The target is a bacterial transcriptional repressor, and the site is a patch of helices and neighbouring loops that mixes nonpolar and charged side chains. The binder is a nanobody. None of these designs has been made or tested, so every structure and every effect on binding is a prediction.

Target sequence: MGVTSKRDAMVQGMREAGLKMTPQRLAIVGELADDPTHPTAQELYDRLQPAMPTMSFATVYNTLSALAEAGLVTPRALTTGGTRFDPNVVPHDHAVCDVCGVVTDIRRVDTPPVSVPDGFVIRAVERVYRGLCARCATA

Starting nanobody: QLQLVESGGGLVQAGGSMRLSCAASGSFSNHLDGWHRQAPGKQRELVAAIHDDVTYEDDSVKGRFTISRDNTKNTVYLQMNSLKVEDTAVYYCARAVINGNVKLYWGQGTQVTVSS

Co-folded model of the target and the binder:
């Protein structure tokens, strides 16, 4: 009995959600599942199109949308370059480089509780730390 | 170093059948395999693809061509039935290794000629 890879876990989730399986979708999931940068639909398309010349951008975007509806990926508005797709569904925070736009998952740390107006129900908390990655900080 | 070696091409009469093979050397993991073809004066086009035994065949060949894979022999096949003159082309095997940095490998190509 071995450890299920992130890719295999995501494929299993697709099957359980009843999503149609195609080689195009399996390739998209394979590129997405272990990608710590949370790629955009365009970035995934650019990487995969040479291997599948007939694959359309719409196929990539529709696959990502179906994954998001199934809860297998989280759409994130982390950069100005469009929606990024985060395959890590475990709660975490993000660091974003202001120069190159690279996105990194970071460990969630305890922060003081916040005061909210009476009757407000917190359903989600998103934290983003903005600055410079090591490469851009030393350029 | 991944290498792909095609075999099985040649001359066949229209209506006939032919099976192409693509033997891969080297390690696998997560890969998308495909057969492409290029007819004289045309651009190379994807004919069929397979990943985790899930297949795709282009509409122009659907029902006539079947892609399959034997993982114990690390070999990808294209069974071509009911061949037509317009299927004449050089057929190329391709493997995309998918690991966050897609690398695409091509075979040398094998000629398939369908005579009327």

Numbering runs sequentially along each chain, without an antibody scheme. At the start, the nanobody's CDR2 lies against target M21 to P23, L26 and A27 and reaches R7. CDR1 and the framework meet target M52 and P53, while CDR3 spans target A27, G30, E31, L48, P50 and A51. All mutations are in the nanobody, and each variant is built on the running best and compared with it.

## Position 104

What does L to W at position 104 do? The variant is predicted to bind much more weakly. In CDR3, L104 rests against target P50 and A51; with tryptophan, no reliable binding arrangement emerges. The double ring may be too large for this spot.

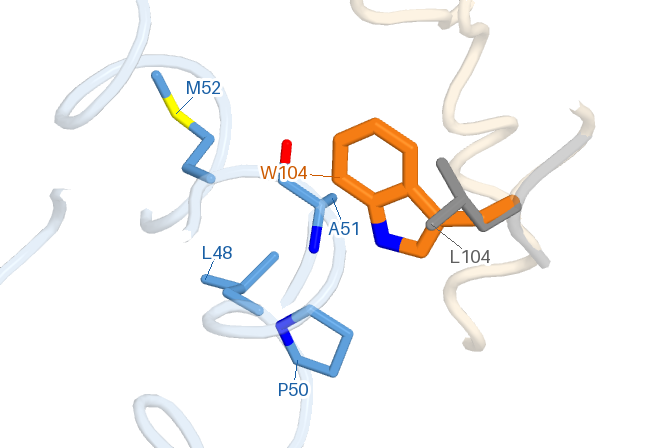
L to W at position 104, overlaid on the earlier pose near target L48, P50, A51 and M52, with the old side chain gray, the new one orange and target residues blue. These views use one predicted model apiece and draw its polar contacts as dashes; the discussion ignores those that don't recur across predictions.

## Positions 30 and 32

How does CDR1 take N to T at position 30 with L to V at position 32? Predicted binding is far worse. Binder N30 only grazes target R7 and G30, while L32 lies against target M52. The variant cannot be placed with confidence, and neither mutation can be blamed alone.

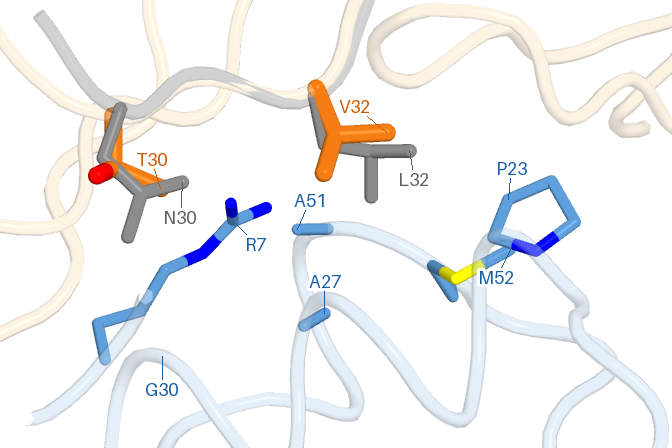
N to T at position 30 and L to V at position 32, overlaid on the earlier pose near target R7, G30 and M52.

## Positions 98 and 104

What about I to L at position 98 with L to V at position 104? This pair is predicted to bind worse. The original CDR3 residues cover target A27, G30 and E31, and P50 and A51, respectively. The new contacts are uncertain, but both replacements remain nonpolar, which suggests that shape matters.

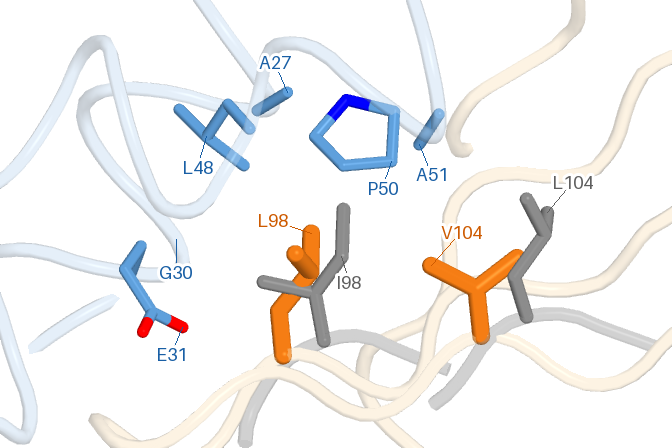
I to L at position 98 and L to V at position 104, with target A27, G30, E31, P50 and A51.

## Position 101

Does N to G at position 101 make a difference? Predicted binding is about the same, and the start remains the running best. N101 in CDR3 hardly meets target E31. Glycine forms a backbone hydrogen bond to it, but binder G100 loses its own, so the two changes may cancel.

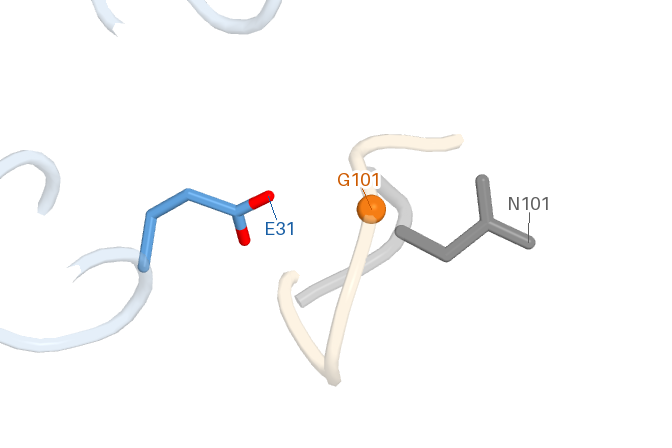
N to G at position 101, beside target E31.

## Positions 100 and 102

What follows from G to A at position 100 with V to R at position 102? The nanobody is predicted to bind much more weakly. In CDR3, G100 hydrogen-bonds through its backbone to target E31, and V102 sits against target E31 and L48. Arginine could in principle pair with glutamate, but no dependable complex emerges, and either mutation could be responsible.

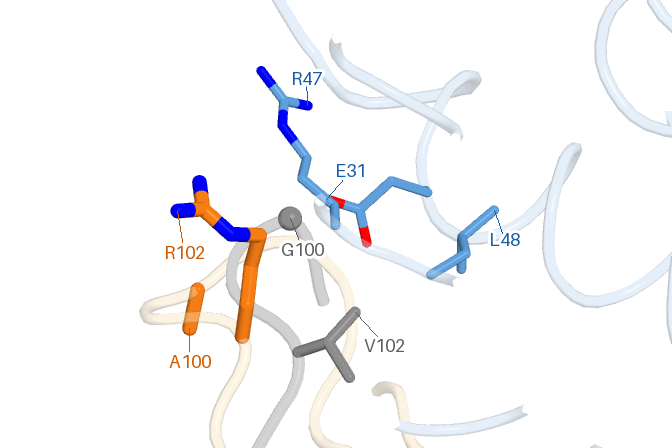
G to A at position 100 and V to R at position 102, with target E31, R47 and L48.

## Position 100

And G to L at position 100, by itself? It is predicted to bind far worse. Glycine brings its backbone up to target E31, whereas the leucine variant has no clear placement. The loop may need a conformation, or a close approach, that a side chain obstructs.

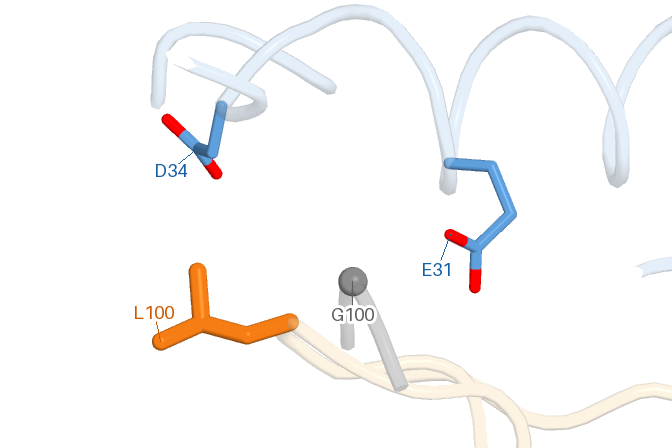
G to L at position 100, overlaid on the earlier pose near target E31 and D34.

## Position 98

How does I to V at position 98 fare? Much weaker binding is predicted. I98 lies across target A27, G30 and E31, and with valine the complex is uncertain. Being one carbon smaller, valine may fall short of that helix.

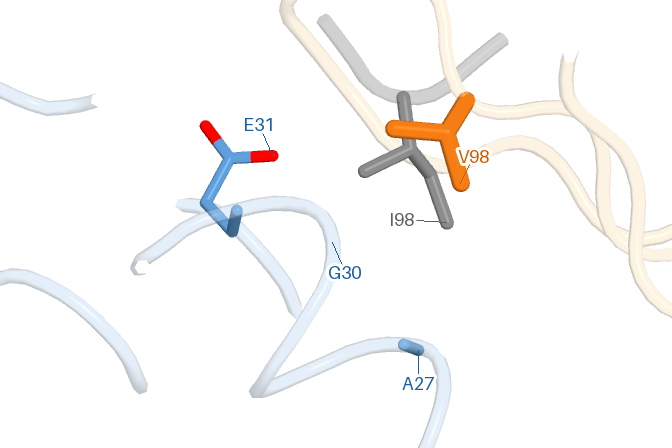
I to V at position 98, with target A27, G30 and E31.

## Position 100 again

What happens with G to K at position 100? This variant is predicted to bind far worse. Although lysine brings a positive charge, no trustworthy arrangement replaces glycine's backbone bond to target E31. Alanine, leucine and lysine all appear in much weaker predicted binders, suggesting that the position needs glycine itself.

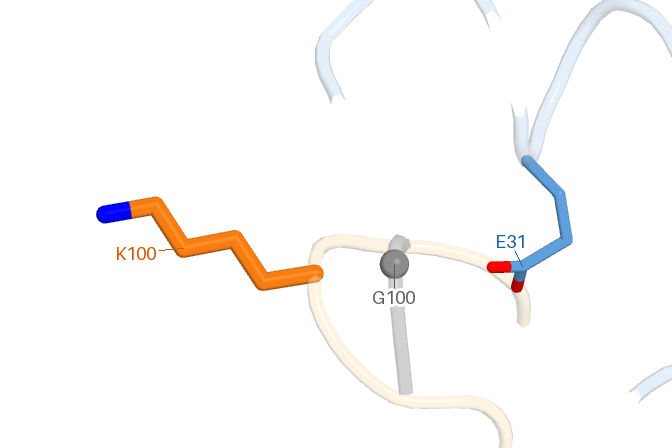
G to K at position 100, overlaid on the earlier pose beside target E31.

## Position 99

What does N to G at position 99 bring? The variant is predicted to bind much more tightly and becomes the running best. N99 only brushes target E31, whereas G99 makes a backbone hydrogen bond to it. Glycine's conformational freedom plausibly lets CDR3 turn its backbone toward the glutamate.

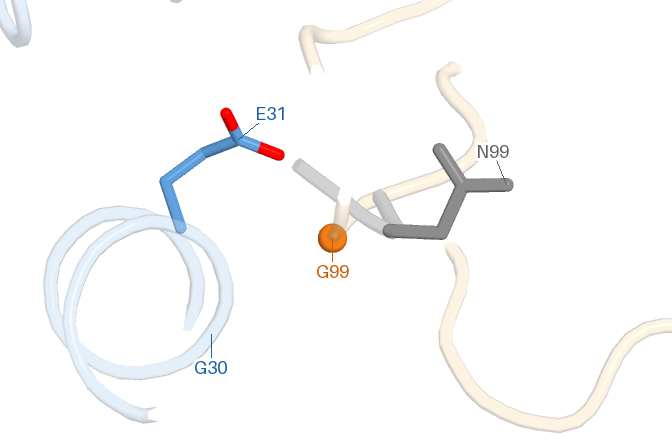
N to G at position 99, with target G30 and E31.

## Position 51

How does CDR2 respond to H to I at position 51? It is predicted to bind better, so I51 joins G99 in the running best. Histidine touches target P23, L26 and A27, and isoleucine keeps only P23 and L26. A fully nonpolar side chain probably suits this patch better than a polar ring.

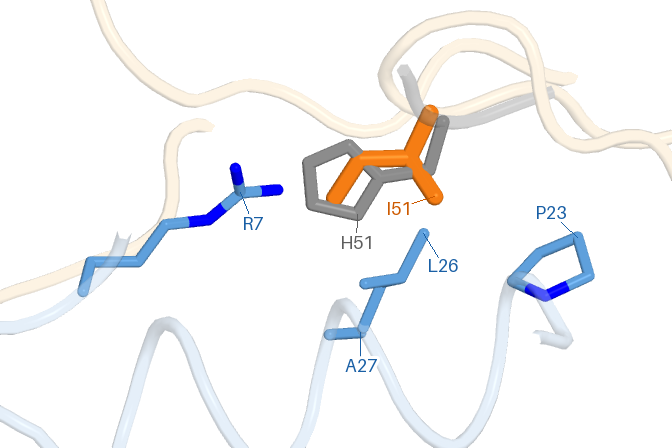
H to I at position 51, with target P23, L26 and A27.

## Position 32

Does L to I at position 32, a swap of isomers, matter? Predicted binding is much weaker. I32 keeps target M52 and adds A27, and binder N30 gains a hydrogen bond to the backbone of target G30. However, binder L46 loses target M52, and binder I98 loses target A27 and E31. Branching nearer the backbone may disturb the surrounding packing.

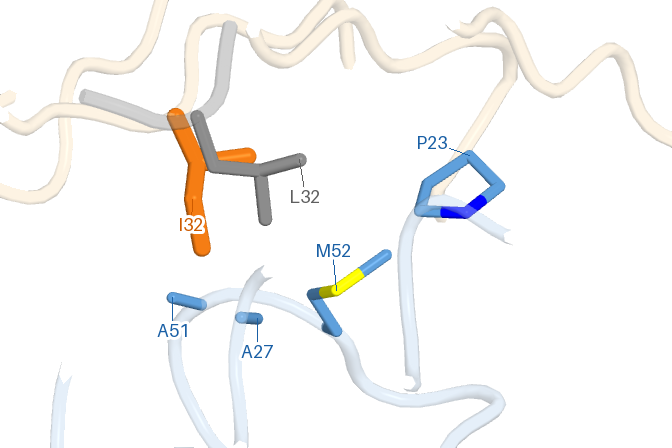
L to I at position 32, with target P23, A27, A51 and M52.

## Positions 30 and 32 again

What of N to D at position 30 with L to V at position 32? The pair is predicted to bind far worse. Beforehand, binder N30 skims target R7 and G30 and binder L32 meets target M52; afterwards, the placement is unreliable. Valine branches as isoleucine does and may share its problem, though aspartate could also contribute.

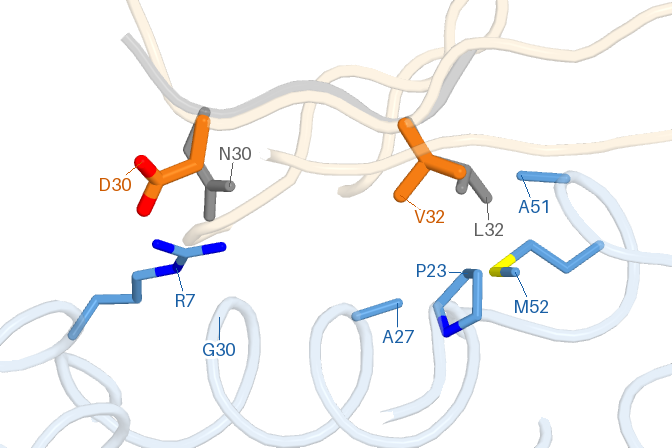
N to D at position 30 and L to V at position 32, with target R7, G30 and M52.

## Position 52

Where does D to T at position 52 lead? The variant is predicted to bind more weakly. D52 in CDR2 forms a salt bridge with target R7, while neutral threonine merely grazes target L26. Losing the charge pair is the likely cost.

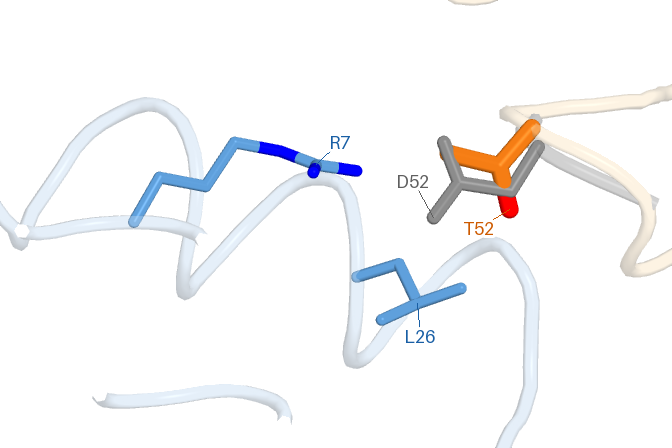
D to T at position 52, with target R7 and L26.

## Position 51 again

What is the effect of I to D at position 51? Far worse binding is predicted. Isoleucine's packing against target P23 and L26 gives way to an uncertain complex. Burying a charge is costly, and the order of isoleucine, then histidine, then aspartate fits a preference for nonpolar side chains.

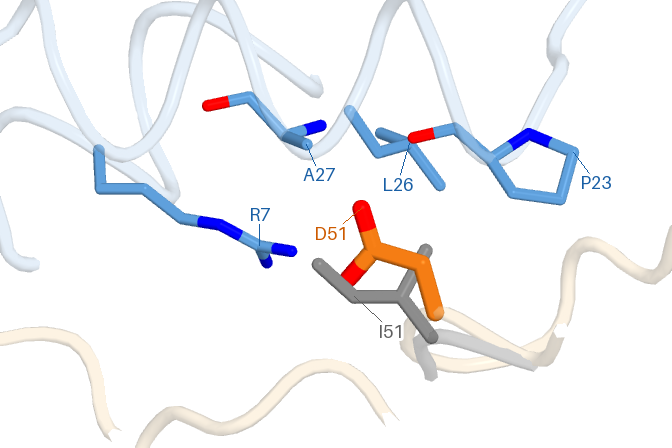
I to D at position 51, overlaid on the earlier pose near target R7, P23, L26 and A27.

## Position 104 again

How about L to F at position 104? The nanobody is predicted to bind worse. Leucine touches both P50 and A51 of the target, but phenylalanine retains only A51. As with tryptophan, an aromatic ring seems a poorer fit here.

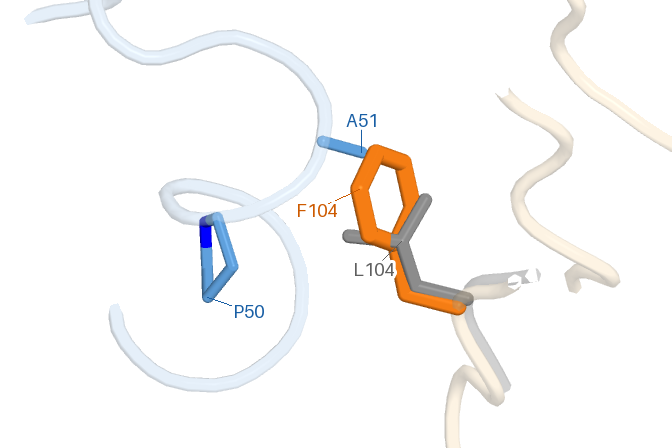
L to F at position 104, with target P50 and A51.

## Positions 98 and 101

What comes of I to L at position 98 with N to G at position 101? The variant is predicted to bind more tightly, and both mutations enter the running best. L98 keeps target A27 and G30 but gives up E31. Binder N101 by now has a backbone hydrogen bond to target E31, which G101 preserves. Elsewhere, binder N30 settles against target G30 and hydrogen-bonds to its backbone, while binder L46 loses target M52.

The closer fit of CDR1 may explain the gain. Neither mutation is tried alone in this background, so the credit belongs to the pair.

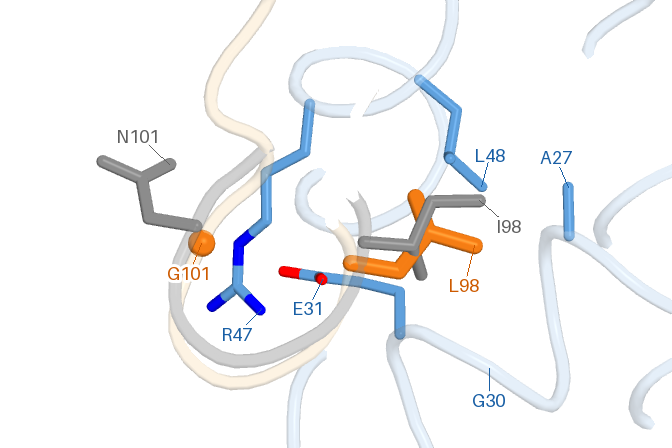
I to L at position 98 and N to G at position 101, with target A27, G30 and E31.

## Position 30

What does N to V at position 30 change? Binding is predicted to be weaker. Valine rests against target R7 but has no amide to replace asparagine's hydrogen bond to the backbone of target G30. Binder L46 regains target M52 and binder V102 adds a backbone hydrogen bond to target E31, apparently without making up the loss.

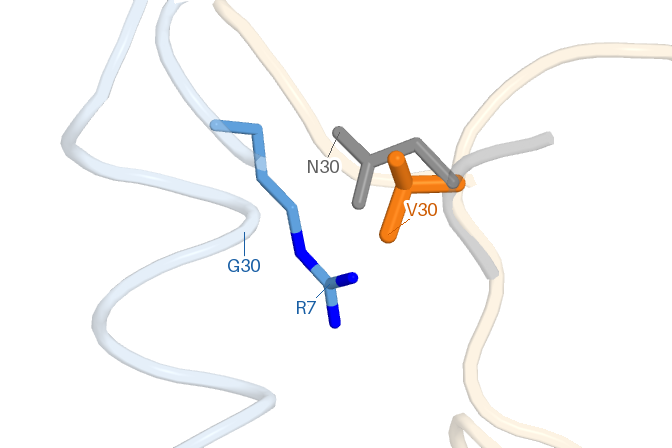
N to V at position 30, with target R7 and G30.

## Position 56

How does Y to H at position 56 compare? Predicted binding is essentially unchanged, and the running best keeps Y56. In CDR2, either ring lies against target P23, which suggests that both supply an adequate flat surface for the proline.

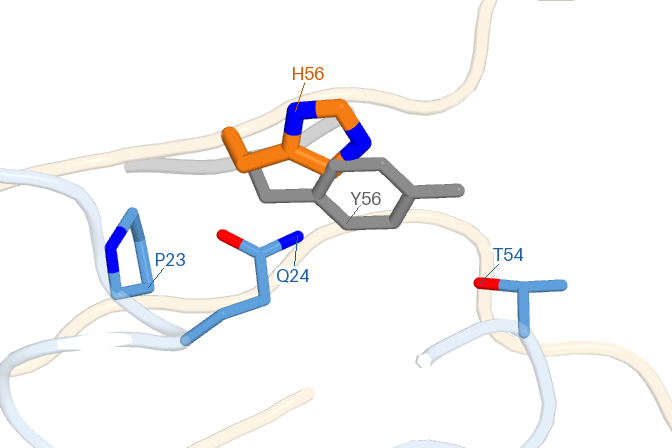
Y to H at position 56, with target P23, Q24 and T54.

## The overall best

The best design carries H to I at position 51, I to L at position 98, and N to G at positions 99 and 101. It is predicted to bind much more tightly than the start, with a confidently modelled interface.

Final nanobody: QLQLVESGGGLVQAGGSMRLSCAASGSFSNHLDGWHRQAPGKQRELVAAIIDDVTYEDDSVKGRFTISRDNTKNTVYLQMNSLKVEDTAVYYCARAVLGGGVKLYWGQGTQVTVSS

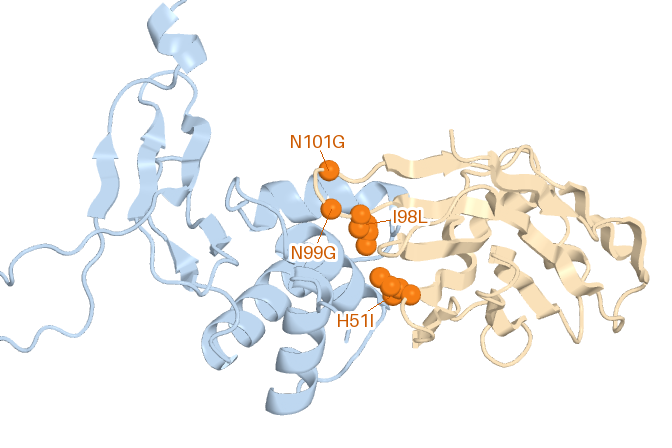
The whole final complex, with the target pale blue, the binder pale orange and the side chains that differ from the start as orange spheres.

What, then, does this target want? At target E31, the predictions favor a glycine-rich CDR3 that offers backbone hydrogen bonds, here from G99 and G101. G99 gives the clearest gain, and G100 is best retained. Around them, medium-sized aliphatic side chains do the packing: binder L98 on target A27 and G30, V102 on target E31, R47 and L48, and L104 on target P50 and A51.

In CDR2, the predictions favor nonpolar I51 against target P23 and L26, acidic D52 opposite target R7, and either tyrosine or histidine at 56. In CDR1, they favor N30 bonded to the backbone of target G30, and L32 against target M52. Binder V54 on target M21 to P23 and L26, and framework H36 and L46 on target P53, complete the interface but are never varied.

The predictions argue against branching next to the backbone at binder position 32, valine at 30 or 98, aspartate at 51, loss of the charge at 52, a side chain at 100, and aromatic bulk at 104.